# Reading a minibinder's interface with a DUF4411 protein

The starting design is a helical minibinder of 72 residues, set against a DUF4411 family protein from Prevotellaceae. Every structure here is computed, and every binding outcome is inferred from those models rather than measured.

Target sequence: MEYYFDTSSLVALARYYHPFDKDGRLFDFVRSKFQNKEIIVLDAILNEAKFTSKGIALKAYPFIEEQKDLIIDTKELMPYSTKKFGNMVDKNFAVAALLNNGKVNYSIMKQVFLNSGDGKLILTMYNRLHDDKEAKICIVTEESKTGNDGKIFKKIPALCEFIGARCISLVDFLQTTSFYVEM

Starting design: PSAVVRAILAGEASEEDFDLYETSKDVFDYFKDPQLTLAFLILKYDYSDEQLDVIEQIIAYLDEEYRKENGQ

Predicted complex (target, then binder):
């Protein structure tokens, strides 16, 4: 199983778990999973982690930034169908009630979304599942499916439902990978 | 610059206004564009209308300083 961490899950790991890792067991676990490509970090996620919460995630887990060859490059990433993906963003990802809010230029919001960590994660899953419907891939996020109030784009759990992608919480990741059993 | 921005630069702003400035500056340094910066902040954070008003003033200041430094 390949686990794609979003910025929220990296920050939560650093903020709520790292301070209690007195003997380094969590640190070594995360490093091993990253080195074995079981934890995957996209370049867009790495970039956001550098300035999110004063870079707490990269302060706690500096090997993520140091081992650049393990970071997935998404700069030239394109959907397998630009028309289908673009329509899905406009019709399913965007919240229709907010599209006519005079406060927000939709074209700019869409551009930023598509180049954001979340946009790149969803695009990666979209392409991977098209190439292999049985791909063992999952997004790890701390975003809530119901946390869409006032947002022009839905949150990762809702986006995953539209593309048939699997997503789990950080706690579920730690349980599924047997970290808690080995403690 | 606006009154809130002047207070921030003078070291006299509230903790909340300093946090808005730091976050906005980090995002602006990445995008180097006021509309992209505002869009990203709206997408990623849950700011009130009052906070967004402060953020817009901060972004306007950062954009002005960026243009001065780059001859625009």
């Amino acid at each position: 199983m390949e686990y794609y961490f979003d910025t929220s899950s990296l920050v939560a790991l650093a903020r709520y778990y790292h301070p209690f890792d007195k003997d380094g067991r969590l640190f070594d676990f995360v490093r091993s999973k990253f080195q074995n490509k079981e934890i995957i970090v996209l370049d867009a996620i790495l970039n956001e982690a550098k300035f999110t919460s004063k870079g707490i995630a990269l302060k706690a887990y500096p090997f993520i930034e140091e081992q650049k060859d393990l970071i997935i490059d998404t700069k030239e990433l394109m959907p397998y169908s630009t028309k289908k993906f673009g329509n899905m963003v406009d019709k399913n990802f965007a919240v229709a009630a907010l599209l006519n809010n005079g406060k927000v230029n939709y074209s700019i919001m869409k551009q930023v979304f598509l180049n954001s960590g979340d946009g790149k994660l969803i695009l990666t899953m979209y392409n991977r599942l098209h190439d292999d419907k049985e791909a063992k891939i999952c997004i790890v996020t701390e975003e809530s499916k119901t946390g869409n109030d006032g947002k022009i784009f839905k949150k990762i759990p809702a986006l995953c439902e539209f593309i048939g992608a699997r997503c789990i919480s950080l706690v579920d990741f730690l349980q599924t990978t047997s970290f808690y059993v080995e403690m | 610059p606006s009154a809130v921005v002047r207070a921030i630069l003078a070291g006299e702003a509230s903790e909340e206004d300093f946090d808005l400035y730091e976050t906005s500056k980090d995002v602006f340094d990445y995008f180097k564009d006021p509309q992209l910066t505002l869009a990203f902040l709206i997408l990623k954070y849950d700011y009130s209308d009052e906070q967004l008003d402060v953020i817009e003033q901060i972004i306007a200041y950062l954009d002005e300083e960026y243009r001065k430094e780059n001859g625009q």

The binder's helix 3 lays Leu36, Ala39, Phe40, Ile42 and Leu43 across a largely hydrophobic target surface that includes Phe51, Met109, Val112, Phe113 and Phe153. From helix 2, Asp26, Val27 and Tyr30 gather around target Phe51. Binder Lys44 and Asp46 form salt bridges with target Asp118 and Lys151, respectively, while Leu52 in helix 4 rests against target Lys103.

Each design edits the template, meaning the best binder so far, and is compared with it.

## A39L and I42L

What do leucines at these helix 3 positions do?

Prediction: The design binds more weakly, and the template stays. Leu39 extends alanine's contact with target Val112 to Val104, Ile108 and Met109. Leu42 keeps the backbone hydrogen bond to target Lys151 but loses isoleucine's contact with Met109. Crowding at 39 or a poorer fit at 42 could be responsible.

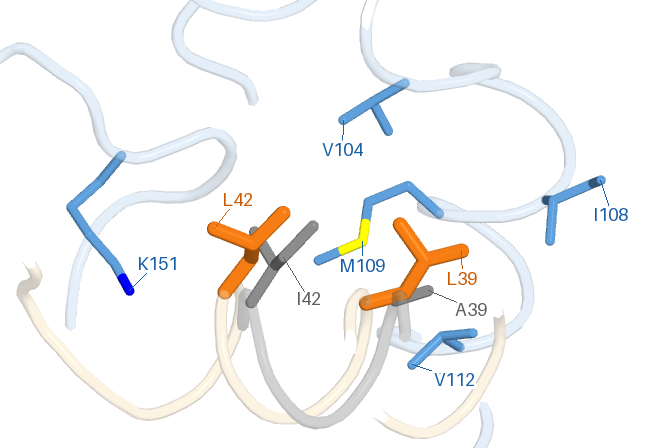
A39L and I42L near target Val104, Ile108, Met109, Val112 and Lys151, with old side chains gray, new ones orange and target residues blue. Dashes in these pictures mark polar contacts in a single prediction; only those that persist from model to model count as bonds in the text.

## Q35E and L52R

How does the binder respond to new charges in helices 3 and 4?

Prediction: The pair is about neutral and is not kept. Glu35 sits against target Ile108, which glutamine only grazed, while Arg52 loses leucine's contact with target Lys103, perhaps through charge repulsion. Binder Glu22 also gains a salt bridge to target Lys54. These changes may cancel.

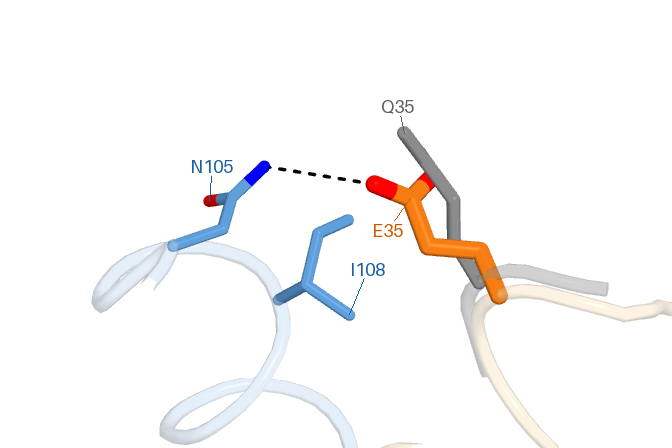
Q35E beside target Asn105 and Ile108.

## A39W and Y45E

What follows from tryptophan in helix 3 and glutamate in the next loop?

Prediction: Binding is far weaker, so the template stands. The model cannot place this binder reliably. Tryptophan may be too bulky where Ala39 met target Val112. Tyr45 bonded to target Lys151 through its backbone, which glutamate could also do, though its edit may still contribute.

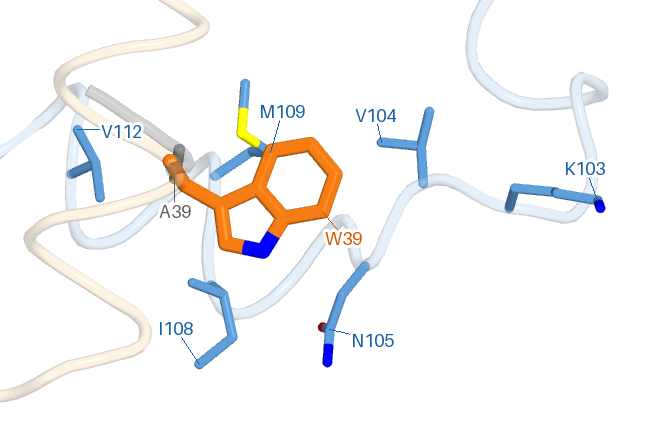
A39W among target Val104, Ile108, Met109 and Val112.

## V27A, F40E, K44R and Y45L

How do these edits, spread from helix 2 to the loop after helix 3, fare together?

Prediction: They are computed to be highly unfavorable and are dropped. No dependable binding arrangement emerges. F40E is a plausible cause, putting a negative charge where a ring met target Phe51, Val112 and the acidic Glu48. However, the binder also shortens Val27 beside target Phe51, changes the lysine paired with target Asp118 and replaces Tyr45.

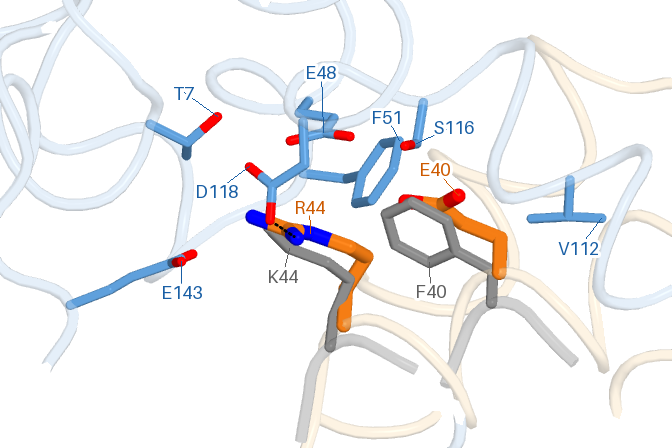
F40E and K44R near target Glu48, Phe51, Val112, Asp118 and Glu143.

## F31Y and L52I

What comes of adding a hydroxyl in helix 2 and moving a methyl branch in helix 4?

Prediction: This design comes out ahead and becomes the template. Tyr31 only brushes target Val112, as phenylalanine did, and Ile52 keeps the contact with target Lys103. Binder Glu22 gains a salt bridge to target Lys54, but that also appeared in the neutral design, so the contacts do not clearly explain the gain.

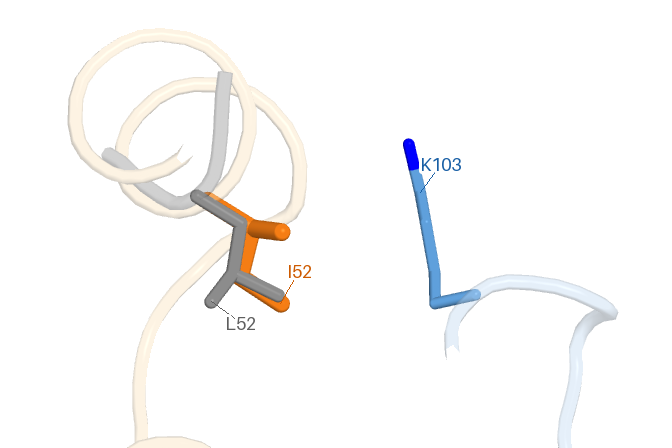
L52I next to target Lys103.

## E15Q and L36E

What if helix 2 loses a negative charge and helix 3 gains one?

Prediction: The design binds more tightly, and both edits enter the template. Position 15 stays clear of the target. Glu36 retains leucine's contact with target Val112, and binder Ala39 now reaches target Met109. Glutamate may suit an interface edge, where its carbon chain can pack while its charge stays in water, but neither edit is tested alone.

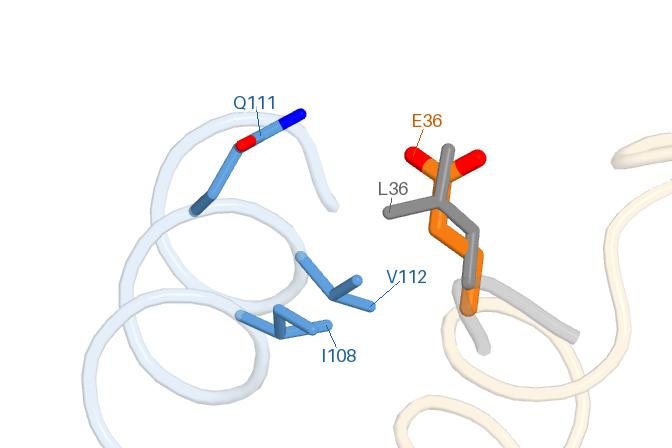
L36E beside target Ile108, Gln111 and Val112.

## Y31F and L43Y

How does restoring Phe31 combine with tyrosine in helix 3?

Prediction: The design falls behind, leaving the template unchanged. Tyr43 hydrogen-bonds to target Ser116 and Asp118 and still meets Phe113 and Phe153. It gives up leucine's contacts with target Met109 and Val112 and the backbone bond to Lys151. Binder Ala39 picks up target Val104, while position 31 loses its faint touch on Val112. The new polar bonds may not repay the lost packing.

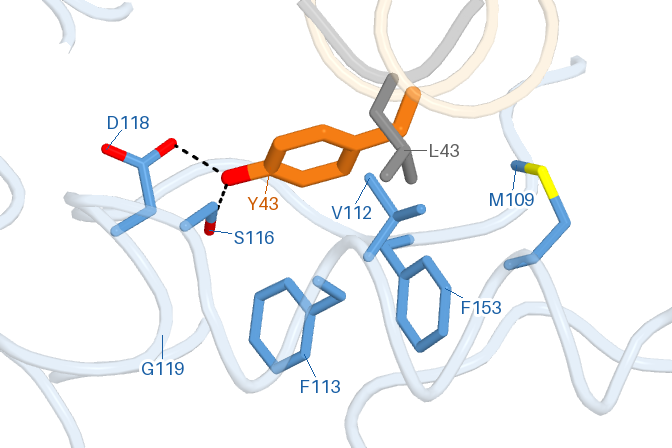
L43Y among target Met109, Val112, Phe113, Ser116, Asp118 and Phe153.

## V27T and E36I

What happens when position 27 turns polar and position 36 hydrophobic?

Prediction: The pair is strongly deleterious and is discarded. The binder adopts a different pose, in which neither residue holds a contact. Val27 had met target Phe51, and Glu36 target Val112. Threonine's hydroxyl may suit the aromatic ring poorly, or isoleucine's branching may disturb helix 3.

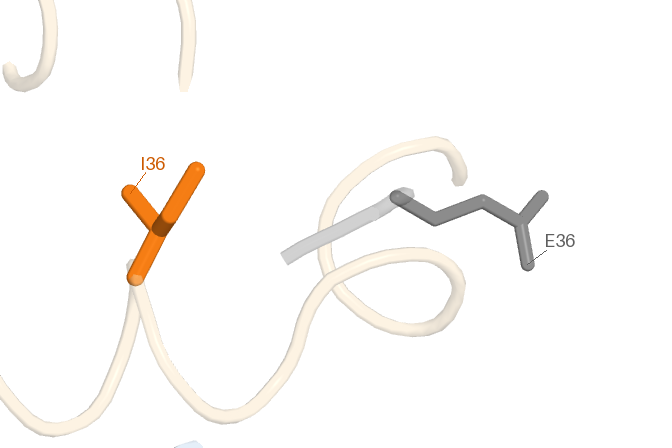
E36I in an overlay of the two designs, with no target residue drawn.

## Y31F, F40Q, L43F and E56D

What results from swapping side chains across helices 2, 3 and 4?

Prediction: The design binds far more weakly and is set aside. Its placement is too uncertain for new contacts to be read. Gln40 removes the ring beside target Phe51, and Phe43 puts a rigid ring where leucine fitted. Asp56 shortens the side chain that formed a salt bridge with target Lys103, and Tyr31 loses its hydroxyl. Any of these could contribute.

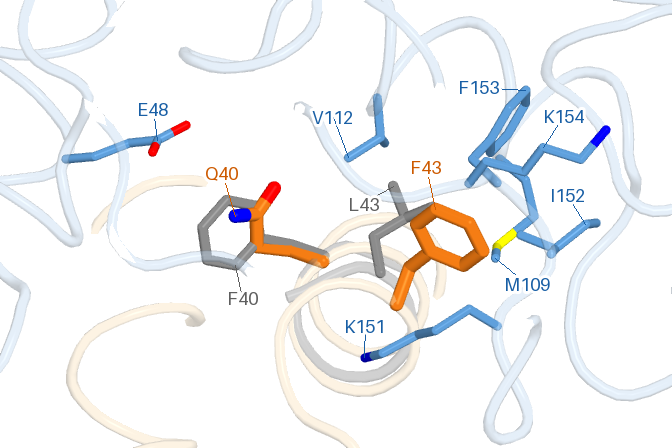
An overlay of F40Q and L43F near target Glu48, Met109, Val112 and Phe153.

## Y30W and L43R

What do a larger ring in helix 2 and arginine in helix 3 bring?

Prediction: Both are left behind, as the pair is highly unfavorable. The model finds no convincing way to seat the binder. Arg43 would carry a charge into leucine's hydrophobic site by target Met109, Phe113 and Phe153. Trp30 may also fit poorly where tyrosine lay against target Asn47 and Phe51.

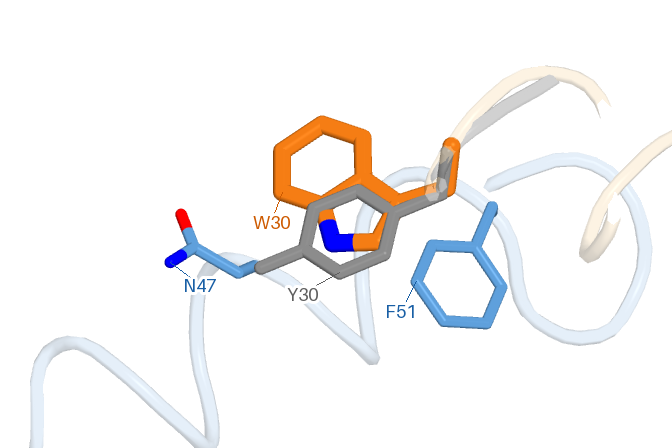
An overlay of Y30W beside target Asn47 and Phe51.

## E22D and L38N

How does the binder take a shorter acid in helix 2 and an amide in helix 3?

Prediction: It comes out far behind, and the template holds. The pose changes, and Asp22 forms a salt bridge and a backbone hydrogen bond with target Arg15, whereas Glu22 lightly touched Lys54. Asn38 loses leucine's contact with target Val104. Being polar and less suited to helices, asparagine may undermine the original fit.

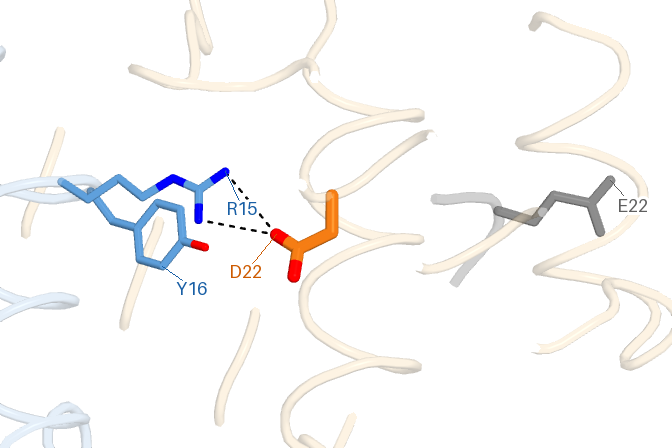
An overlay of E22D near target Arg15 and Tyr16.

## L43A and I52L

What is the effect of trimming position 43 while restoring Leu52?

Prediction: Binding is much weaker, so neither edit is adopted. Ala43 keeps only a faint touch on target Lys151, losing leucine's contacts with Met109, Val112, Phe113 and Phe153. Leu52 loses what had become a marginal contact with target Lys103. The emptied hydrophobic site is the likelier cause.

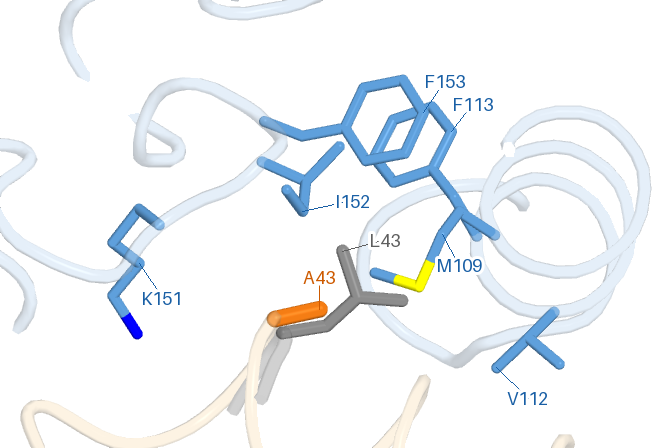
L43A among target Met109, Val112, Phe113, Lys151 and Phe153.

## Y31L and I42F

What if helix 2 gives up a ring and helix 3 acquires one?

Prediction: The exchange is strongly deleterious, and the template remains. Phe42 keeps the backbone bond to target Lys151 but leaves Met109 for Lys103 and Val104. Leu31 loses tyrosine's slight contact with target Val112. Both replacements of binder Ile42 give up Met109, suggesting that isoleucine's shape matters.

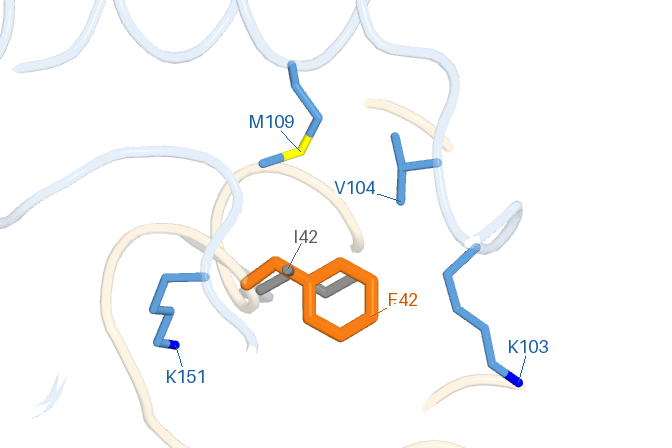
I42F near target Lys103, Val104, Met109 and Lys151.

## E22T, F40H, L43P and K44R

How does one edit in helix 2 fare alongside three in helix 3?

Prediction: The design ends far behind and is not kept. No trustworthy pose results. Proline can disrupt helix 3 while removing leucine's packing, and histidine is smaller and more polar than Phe40. Arg44 replaces a lysine paired with target Glu48, Asp118 and Glu143, and Thr22 replaces a glutamate near target Lys54. Their effects cannot be separated.

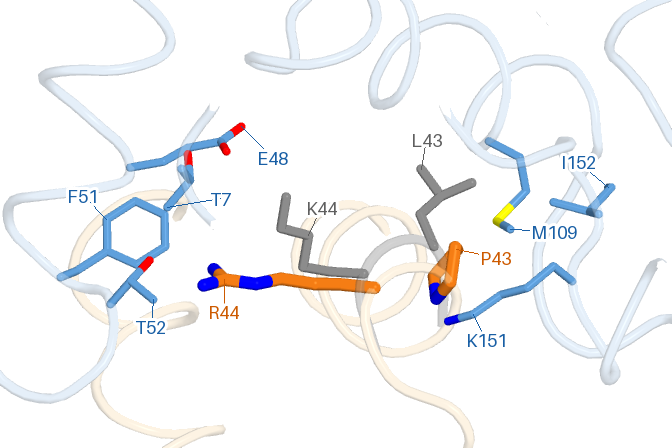
An overlay of L43P and K44R near target Glu48, Phe51, Met109 and Lys151.

## D19E, D33N, F40Y and I52L

What comes of these conservative swaps in helices 2, 3 and 4 and a loop?

Prediction: Together they are beneficial, and they form the new template. Tyr40 keeps phenylalanine's contacts with target Glu48, Phe51 and Val112 and adds a hydrogen bond to Glu48. Leu52 settles more fully against target Lys103, while positions 19 and 33 make no lasting contact before or after. The added hydrogen bond is an appealing explanation, though F40Y is not isolated.

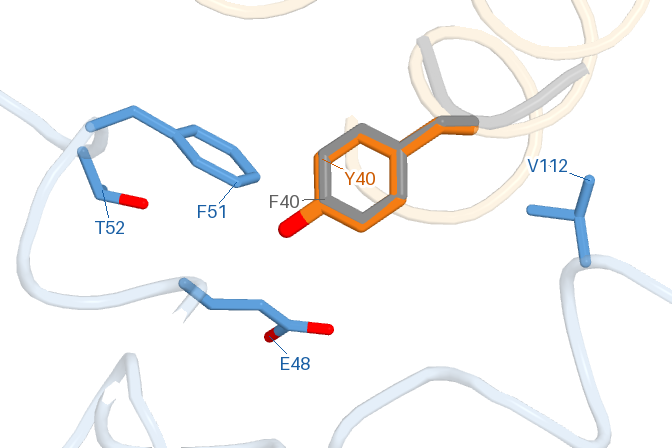
F40Y among target Glu48, Phe51, Thr52 and Val112.

## The resulting binder

This last template is the best design overall, predicted to bind far more tightly than the start, with a confidently modelled interface. It carries E15Q, D19E, F31Y, D33N, L36E and F40Y, and position 52 is leucine again.

Final design: PSAVVRAILAGEASQEDFELYETSKDVFDYYKNPQETLAYLILKYDYSDEQLDVIEQIIAYLDEEYRKENGQ

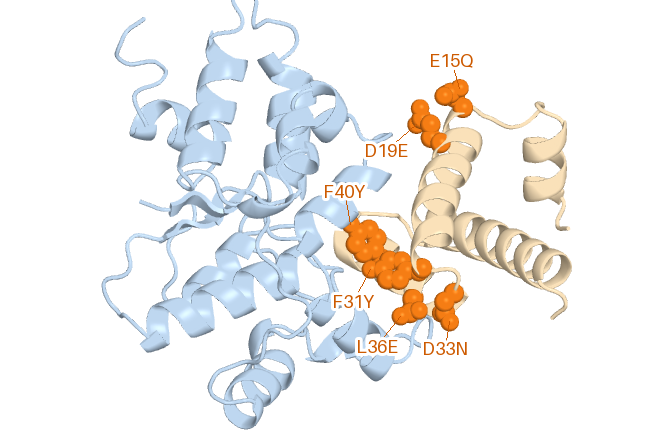
The whole final complex, with the target pale blue, the binder pale orange and side chains that differ from the start as orange spheres.

## What this target wants

The predictions favor a hydrophobic core on binder helix 3: a small Ala39 against target Met109 and Val112, Ile42 against Met109, and Leu43 against Phe113 and Phe153. At position 40 they favor a six-membered aromatic ring, with tyrosine's hydroxyl reaching target Glu48. Binder Val27 and Tyr30 cover target Phe51, while Leu38 covers Val104.

Polar contacts surround this core. Binder Glu36 hydrogen-bonds to target Gln111, and Lys44 pairs with target Asp118 and Glu143. Target Lys151 engages binder Asp46 and the backbone at 42 and 45, while target Lys103 meets binder Leu52, Asp53 and Glu56.

Because edits always come in groups, the warnings are inferences. The predictions disfavor bulk at 39, replacing Ile42 or Leu43, glutamate, glutamine or histidine at 40, and loss of hydrophobic surface at 27 or 38. New contacts look most useful when the existing packing is preserved.